The target is small ribosomal subunit protein uS8 from Candidatus Midichloriaceae.

Target sequence: MSQNHLLSDTIARIKNAQLVKKSYAIVYFSKLIHMVLNLLNKAGYIDSIEKIEQRKGVSMIKVYLKYEGKNDTPVIKEFNVVSKPGKRIFKSYKEINKLYGGLGMVILSTSKGIITDSDAKDIKAGGEVLCNIF

Starting antibody Fv, numbered sequentially along each chain: VH: QVQLQESGPGLVKPSQTLSLSCTVSGGSEPISYYLWSWIRQYPGKGLEWIGYIYGKGTTAYNPSLKSRITISQHTSENQFSLKLNSVTVADTAVYYCARGYIVGPFRWAFDIWGQGTMVTVSS VL: QSVLTQPPSASGSPGQSVTISCTGTSSDVRRSFYVSWYQHHPGKAPKLIISETSKRPSGVPDRFSGSKSGNTASLTVSGLQAEDEAEYYCSSGVSRSRYVFGGGTKLTVL

Predicted complex (target, then binder):
Amino acid sequence: MSQNHLLSDTIARIKNAQLVKKSYAIVYFSKLIHMVLNLLNKAGYIDSIEKIEQRKGVSMIKVYLKYEGKNDTPVIKEFNVVSKPGKRIFKSYKEINKLYGGLGMVILSTSKGIITDSDAKDIKAGGEVLCNIF
Amino acid sequence: QVQLQESGPGLVKPSQTLSLSCTVSGGSEPISYYLWSWIRQYPGKGLEWIGYIYGKGTTAYNPSLKSRITISQHTSENQFSLKLNSVTVADTAVYYCARGYIVGPFRWAFDIWGQGTMVTVSS
Amino acid sequence: QSVLTQPPSASGSPGQSVTISCTGTSSDVRRSFYVSWYQHHPGKAPKLIISETSKRPSGVPDRFSGSKSGNTASLTVSGLQAEDEAEYYCSSGVSRSRYVFGGGTKLTVL
């Protein structure tokens, strides 16, 4: 199973749920997706996540979405895949550019785990650039 | 050492547009690499964030002032500017420009400030 | 209503410790609640003394410290000195496009 295929599906499901202002999205479970979503949760882009079993041996994640202001504007404004199966993107910690001066977040797969661009700079770790979010 | 200097008129009449500039000196990178902000302090009161500009024109404004604010970047002159339309006596304040110190989503502050410039709105 | 609430004043004698609180009221930022602290002497620019709730920028004396418990951040000034008499503001980036300051605390050194 390709990480980026599943990550692209997760991003699409979240964006689609936000378009119709749903309180949550259901995405497929993987260890990678769970780690990515935990980073989003820690950063405040989503409210919470819950691993659920749809049926025996089929795990999903319920992603509780976050909206702000009187117009219920989605907290997630931009959410994009970077590394794709046909074109993997790897960067050292020095090569990672801040997204919106640091107000956005870049998520990497490193030898130290799935971490943000800010964390990657702190521990001086590079890796595969999975996605970015704003 | 990066230094910021505010400039502009100290007195503005009600209903006019307040225009301020901030000149950035001592930096090694184009000012478009950073987030730049305006903050003000009312006499005898606290600080109020006005807005910021980043990159080639990404802006955000304090909702209470949003309809009256324009922040612009003038990269060739190492300057960014504030225009505040339709001023009233309530806009009398010390105006500061500042550089964003940004370490992640929702973790940001201002690490370098100008000396401030007093602007009085009065007939 | 202010998103960040501070006491309007605080005081201490030279050599003592004073703690200034900053309480966040917005539910939208609780999981991302990070506070910065500024020291502001009248007639001068504000100075960033604490970022990311507890980190001291270079050049800030180690008698300034920050911490957080729940929705309340604290600035502690130990070993009070006369020059610590100033206004202290907490602040937070409550969203990617909104920044707020607390109402400020006037610290008096007795």

All structures and binding effects described here are computed predictions rather than measurements.

The first mutant, VH Y54F, is predicted to be neutral. In CDR-H2, the tyrosine rests against target Y100 and G101 and hydrogen-bonds to the G101 backbone. Phenylalanine gives up that bond but keeps the packing and reaches target L103, while VL R96 gains a hydrogen bond to the backbone of target F134. The hydroxyl seems dispensable, or its loss is offset. The starting design remains the running best.

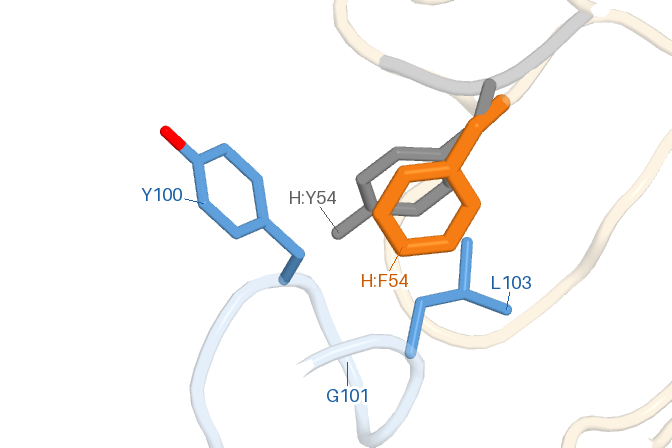
VH Y54F beside target Y100, G101 and L103, with the old binder laid onto the new pose, the old side chain gray, the new one orange and target residues blue. Dashes in these pictures mark polar contacts in a single prediction; the text goes by what most predictions agree on, which may be fewer bonds.

VH Y54L + VL S32V is predicted to weaken binding. It replaces the same tyrosine and a CDR-L1 serine that grazes target G44. The mutant cannot be placed reliably on the target, so contacts offer no explanation, and neither mutation can be blamed alone. Both are dropped.

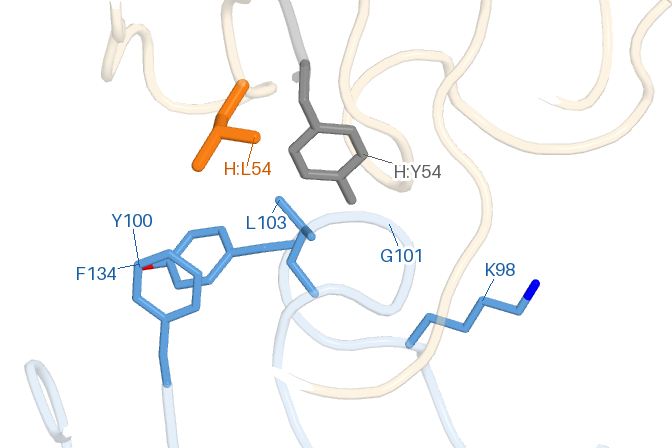
VH Y54L with target K98, Y100, G101, L103 and F134.

For VH Y52L+G104S, the predicted effect is deleterious. In the running best, Y52 of CDR-H2 lies against target L103, and G104 of CDR-H3 lightly touches target G102. Losing aromatic packing or glycine's flexibility could matter, but the mutant's pose is too uncertain to tell. The starting design stays.

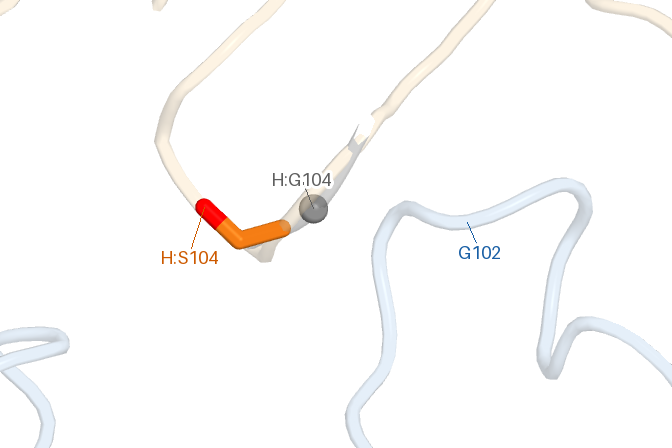
VH G104S near target G102, with the mutant laid onto the earlier design's pose.

VH F106A is predicted to weaken binding and is discarded. This CDR-H3 phenylalanine covers target G44, where the absence of a side chain lets a ring approach the backbone. Alanine is probably too short to do the same, though there is no dependable pose to confirm it.

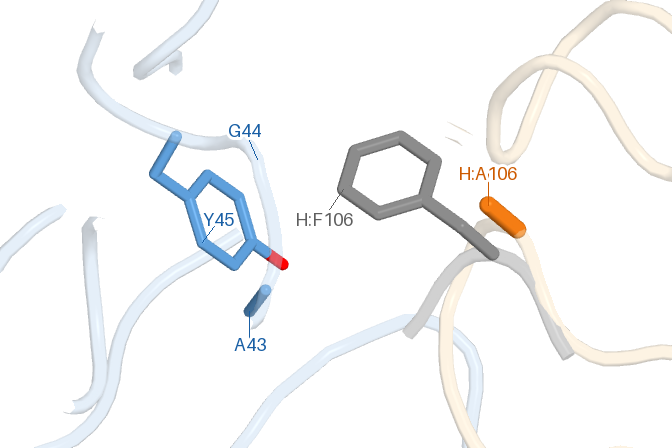
VH F106A near target A43, G44 and Y45, with the mutant laid onto the earlier design's pose.

VH Y33R is predicted to strengthen binding and becomes the running best. Neither residue at this CDR-H1 position holds a steady contact with the target, so the benefit appears indirect. Elsewhere, VH Y54 reaches target L103, and VL D28 forms a salt bridge with target K66 while also approaching the like-charged target D47. The contacts do not show how arginine brings this about.

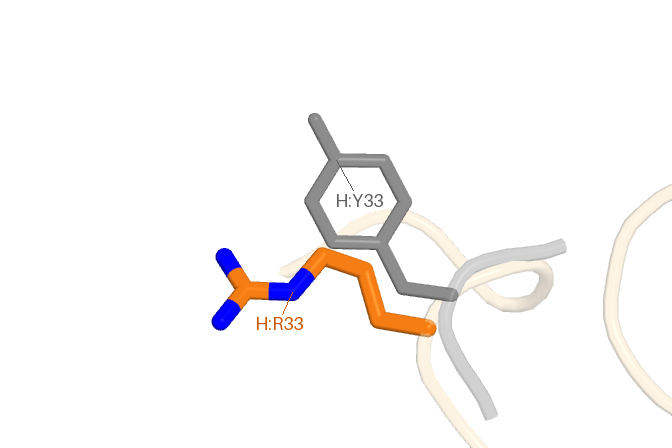
VH Y33R, with the old binder laid onto the new pose and no target residue close enough to draw.

VH I102G+V103H is predicted to strengthen binding greatly. In CDR-H3, I102 sits against target G101, G102 and L103, which the glycine only brushes. V103 has no stable contact, whereas histidine lightly touches target G102 and S118.

The pose also shifts. VH Y34 now meets target G101, VH Y54 trades its packing and hydrogen bond at G101 for contact with target F134, and the VL R96 backbone bonds to target E68. VH Y52 leaves target L103. Removing a branched side chain may let the antibody settle into a better fit, but the two mutations are not tested separately. Both join Y33R in the running best.

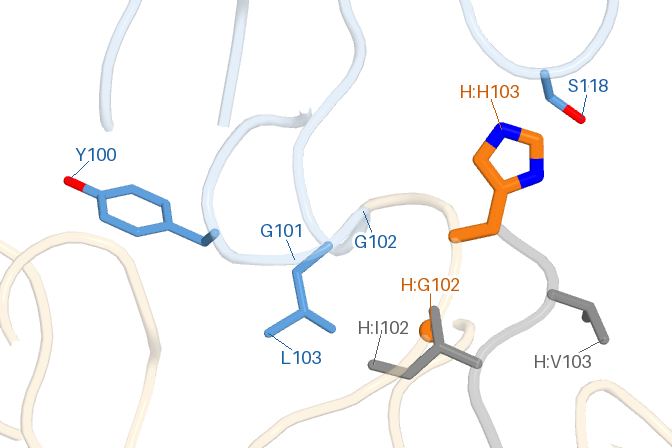
VH I102G+V103H with target Y100, G101, G102, L103 and S118.

With VH S32L, predicted binding is essentially unchanged. Serine and leucine alike only skim target Y100 from CDR-H1, so the larger side chain seems to find little to bury itself against. A backbone hydrogen bond appears between VH G102 and target L103 without evident benefit, and the mutation is not kept.

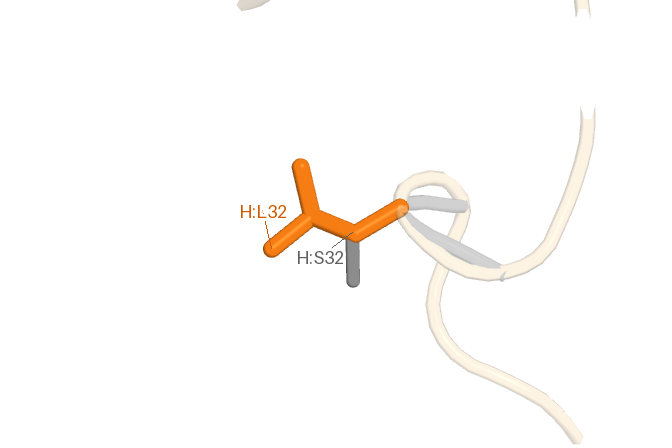
VH S32L, with no target residue close enough to draw.

VH Y54A is predicted to be neutral. Alanine still contacts target Y100 and F134, as tyrosine does. VH L35 and Y52 also close on target F134 and VH T58 on target K77, while VH F106 loses target V75. In this pose, neighbors apparently compensate for the missing ring. The running best retains Y54.

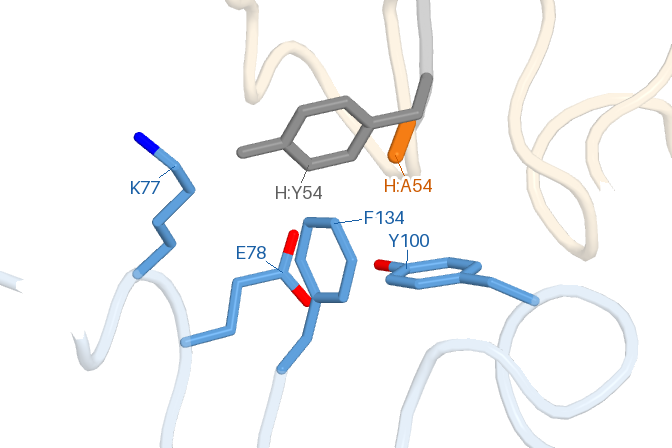
VH Y54A with target K77, E78, Y100 and F134.

The prediction for VL R30S+S95T is neutral, and neither mutation is carried forward. Serine in CDR-L1 loses arginine's glancing contact with target E68, while threonine in CDR-L3 fits against E68 more closely than S95 does. These changes may cancel. New hydrogen bonds from VH G102 and VL R96 to the backbones of target L103 and F134, respectively, bring no clear advantage.

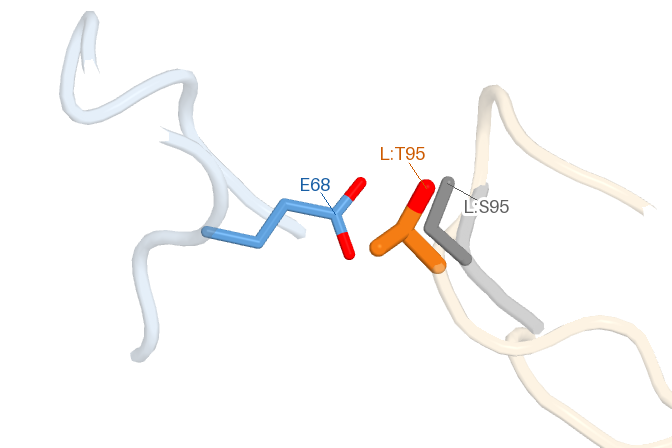
VL S95T beside target E68.

VH L35F+P105L is predicted to be strongly deleterious. In CDR-H1, phenylalanine keeps leucine's contact with target L103 and adds G101. In CDR-H3, leucine keeps proline's contacts with target G44 and Y45 but loses A43. The pose shifts, and despite some new contacts, VH Y34 parts from target G101, VH F106 from target V75, and the VL R96 backbone from target E68. Extra bulk or the loss of proline's rigidity could be responsible. Both mutations are rejected.

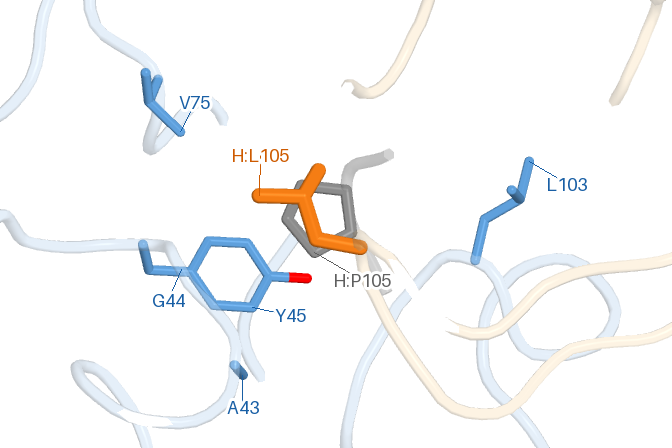
VH P105L with target A43, G44, Y45, V75 and L103.

VH G104F is predicted to be beneficial. Where glycine only grazes target G102 and L103, phenylalanine nestles against target L103 and F134, and its backbone hydrogen-bonds to target Y45 and the L103 backbone. In addition, VH R33 makes a backbone-to-backbone bond with target G101, VH H103 bonds to target S118, and VH P105 reaches target V75. The ring plausibly covers a hydrophobic patch and steadies CDR-H3 so that nearby polar groups line up. This mutant becomes the running best.

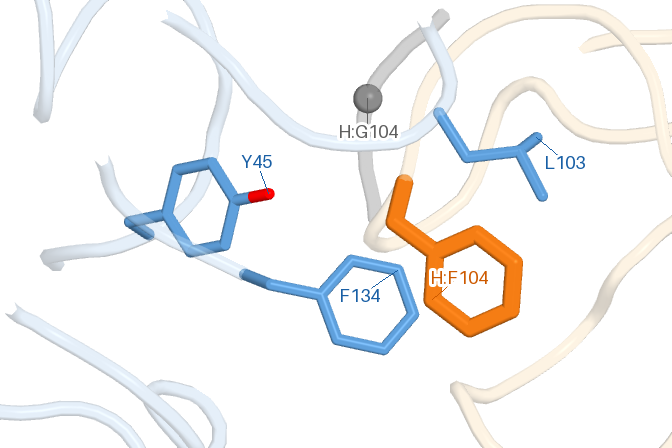
VH G104F with target Y45, L103 and F134.

VH R33V+F104S is predicted to weaken binding sharply. Valine loses the backbone bond to target G101. Serine merely brushes target G102 and L103, without phenylalanine's packing or backbone bonds. VH H103 also releases target S118, and VH P105 leaves target G44 and V75. A small polar residue is probably a poor match for the hydrophobic patch, although R33V may share the blame. The running best stands.

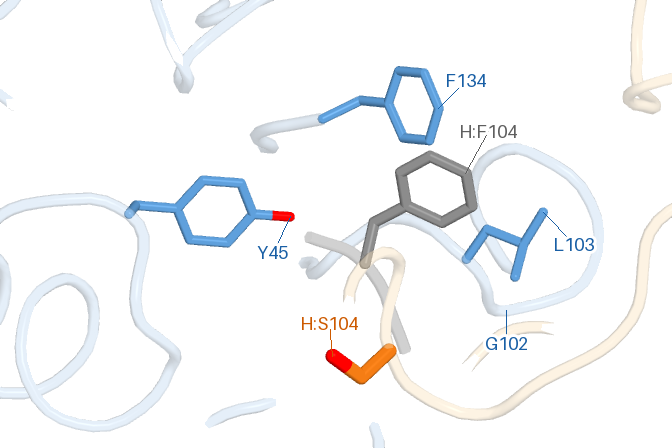
VH F104S with target Y45, G102, L103 and F134.

Weaker binding is predicted for VH P105D, so proline stays. Proline lies against target G44, Y45 and V75, whereas aspartate only just reaches target A43. VH F104 finds other contacts but loses its bonds to target Y45 and L103, and VH R33 loses its bond to target G101. A charge is costly to bury, and aspartate may also fail to hold the loop's shape.

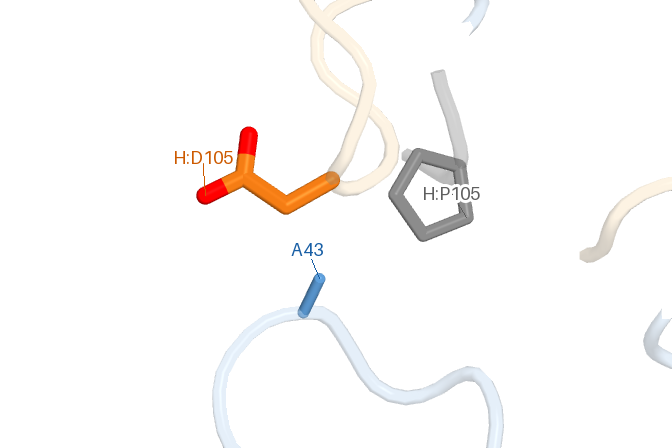
VH P105D near target A43, with the old binder laid onto the new pose.

VH H103F+F104G is predicted to be deleterious and is set aside. F103 exchanges histidine's hydrogen bond to target S118 for packing against target M105, T116 and S118. Glycine keeps the backbone bond to target L103 but loses the ring's packing and the bond to target Y45. The bond between VH R33 and target G101 goes too. A ring at VH 103 apparently cannot make up for both original side chains.

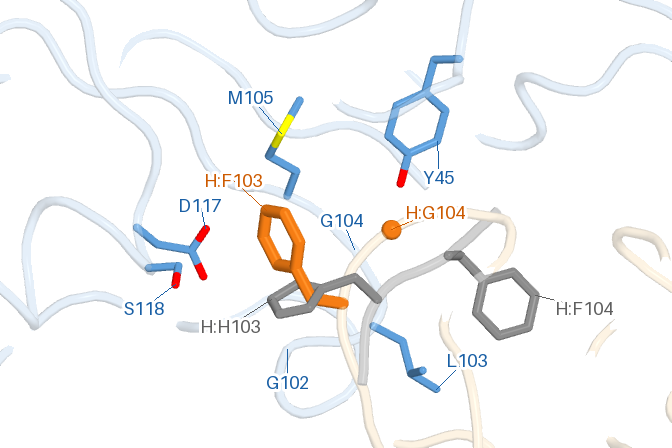
VH H103F+F104G with target residues including Y45, L103, M105 and S118.

VH R33W+G100I is predicted to weaken binding. Tryptophan preserves the backbone bond to target G101, and isoleucine in CDR-H3 turns a faint touch on target L103 into packing. VH L35 also gains target Y100 and F134. These added contacts do not explain the outcome, a reminder that touching more of the target need not help. Neither mutation is kept.

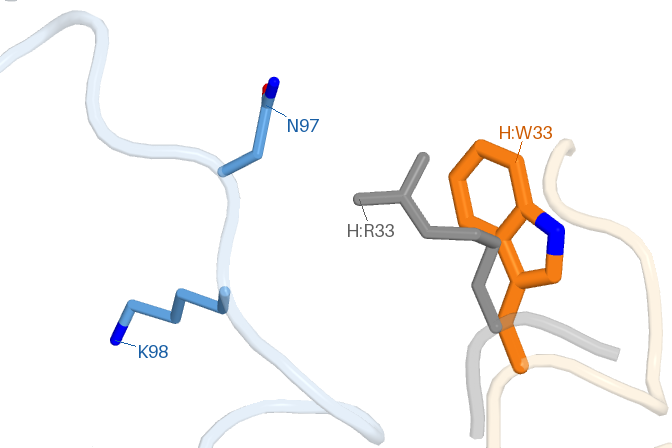
VH R33W near target N97 and K98.

VH R33K is predicted to leave binding about the same. Lysine keeps both the positive charge and the bond to target G101, which uses only backbone atoms. Arginine's particular head group therefore seems unnecessary, and the running best is unchanged.

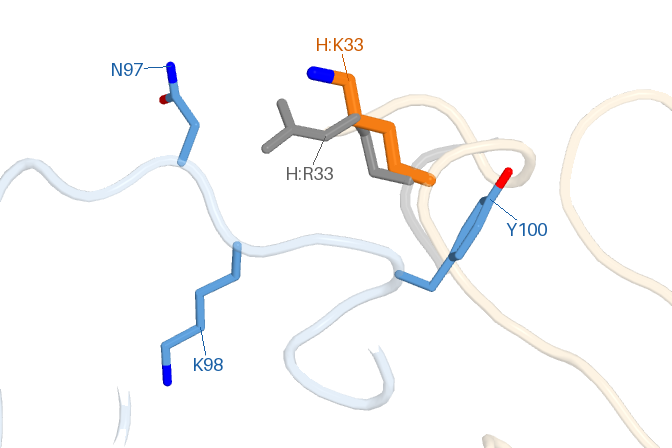
VH R33K near target N97, K98 and Y100.

The best design overall carries VH Y33R+I102G+V103H+G104F with an unaltered VL. It is predicted to bind far more strongly than the start, and its interface is modelled with confidence.

Final design: VH: QVQLQESGPGLVKPSQTLSLSCTVSGGSEPISRYLWSWIRQYPGKGLEWIGYIYGKGTTAYNPSLKSRITISQHTSENQFSLKLNSVTVADTAVYYCARGYGHFPFRWAFDIWGQGTMVTVSS VL: QSVLTQPPSASGSPGQSVTISCTGTSSDVRRSFYVSWYQHHPGKAPKLIISETSKRPSGVPDRFSGSKSGNTASLTVSGLQAEDEAEYYCSSGVSRSRYVFGGGTKLTVL

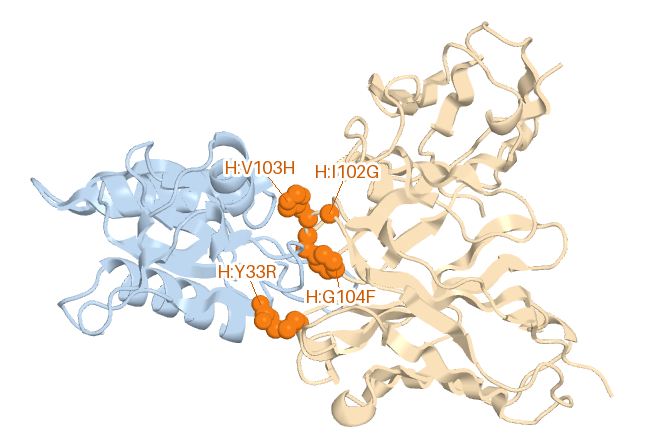
The whole final complex, with the target pale blue, the binder pale orange and side chains that differ from the start as orange spheres.

Against this target, the predictions favor nonpolar packing surrounded by backbone hydrogen bonds. CDR-H3 supplies the core: an aromatic ring at VH 104 against target L103 and F134, proline at VH 105 against target G44, Y45 and V75, and phenylalanine at VH 106 against V75. Glycine at VH 102 and histidine at VH 103 are favored as a pair, with the histidine bonding to target S118.

Around that core, VH Y34 and L35 cover target G101 and L103, and VL R96 spans target E68, V75, K77 and F134, though none of the three is mutated alone. Arginine or lysine suits VH 33, while VH 32 and 54 tolerate the single substitutions tried. The predictions argue against aspartate at VH 105 and alanine at VH 106. Less certainly, because the evidence comes from paired mutations, they also disfavor added bulk at VH 35 or 100 and serine at VH 104.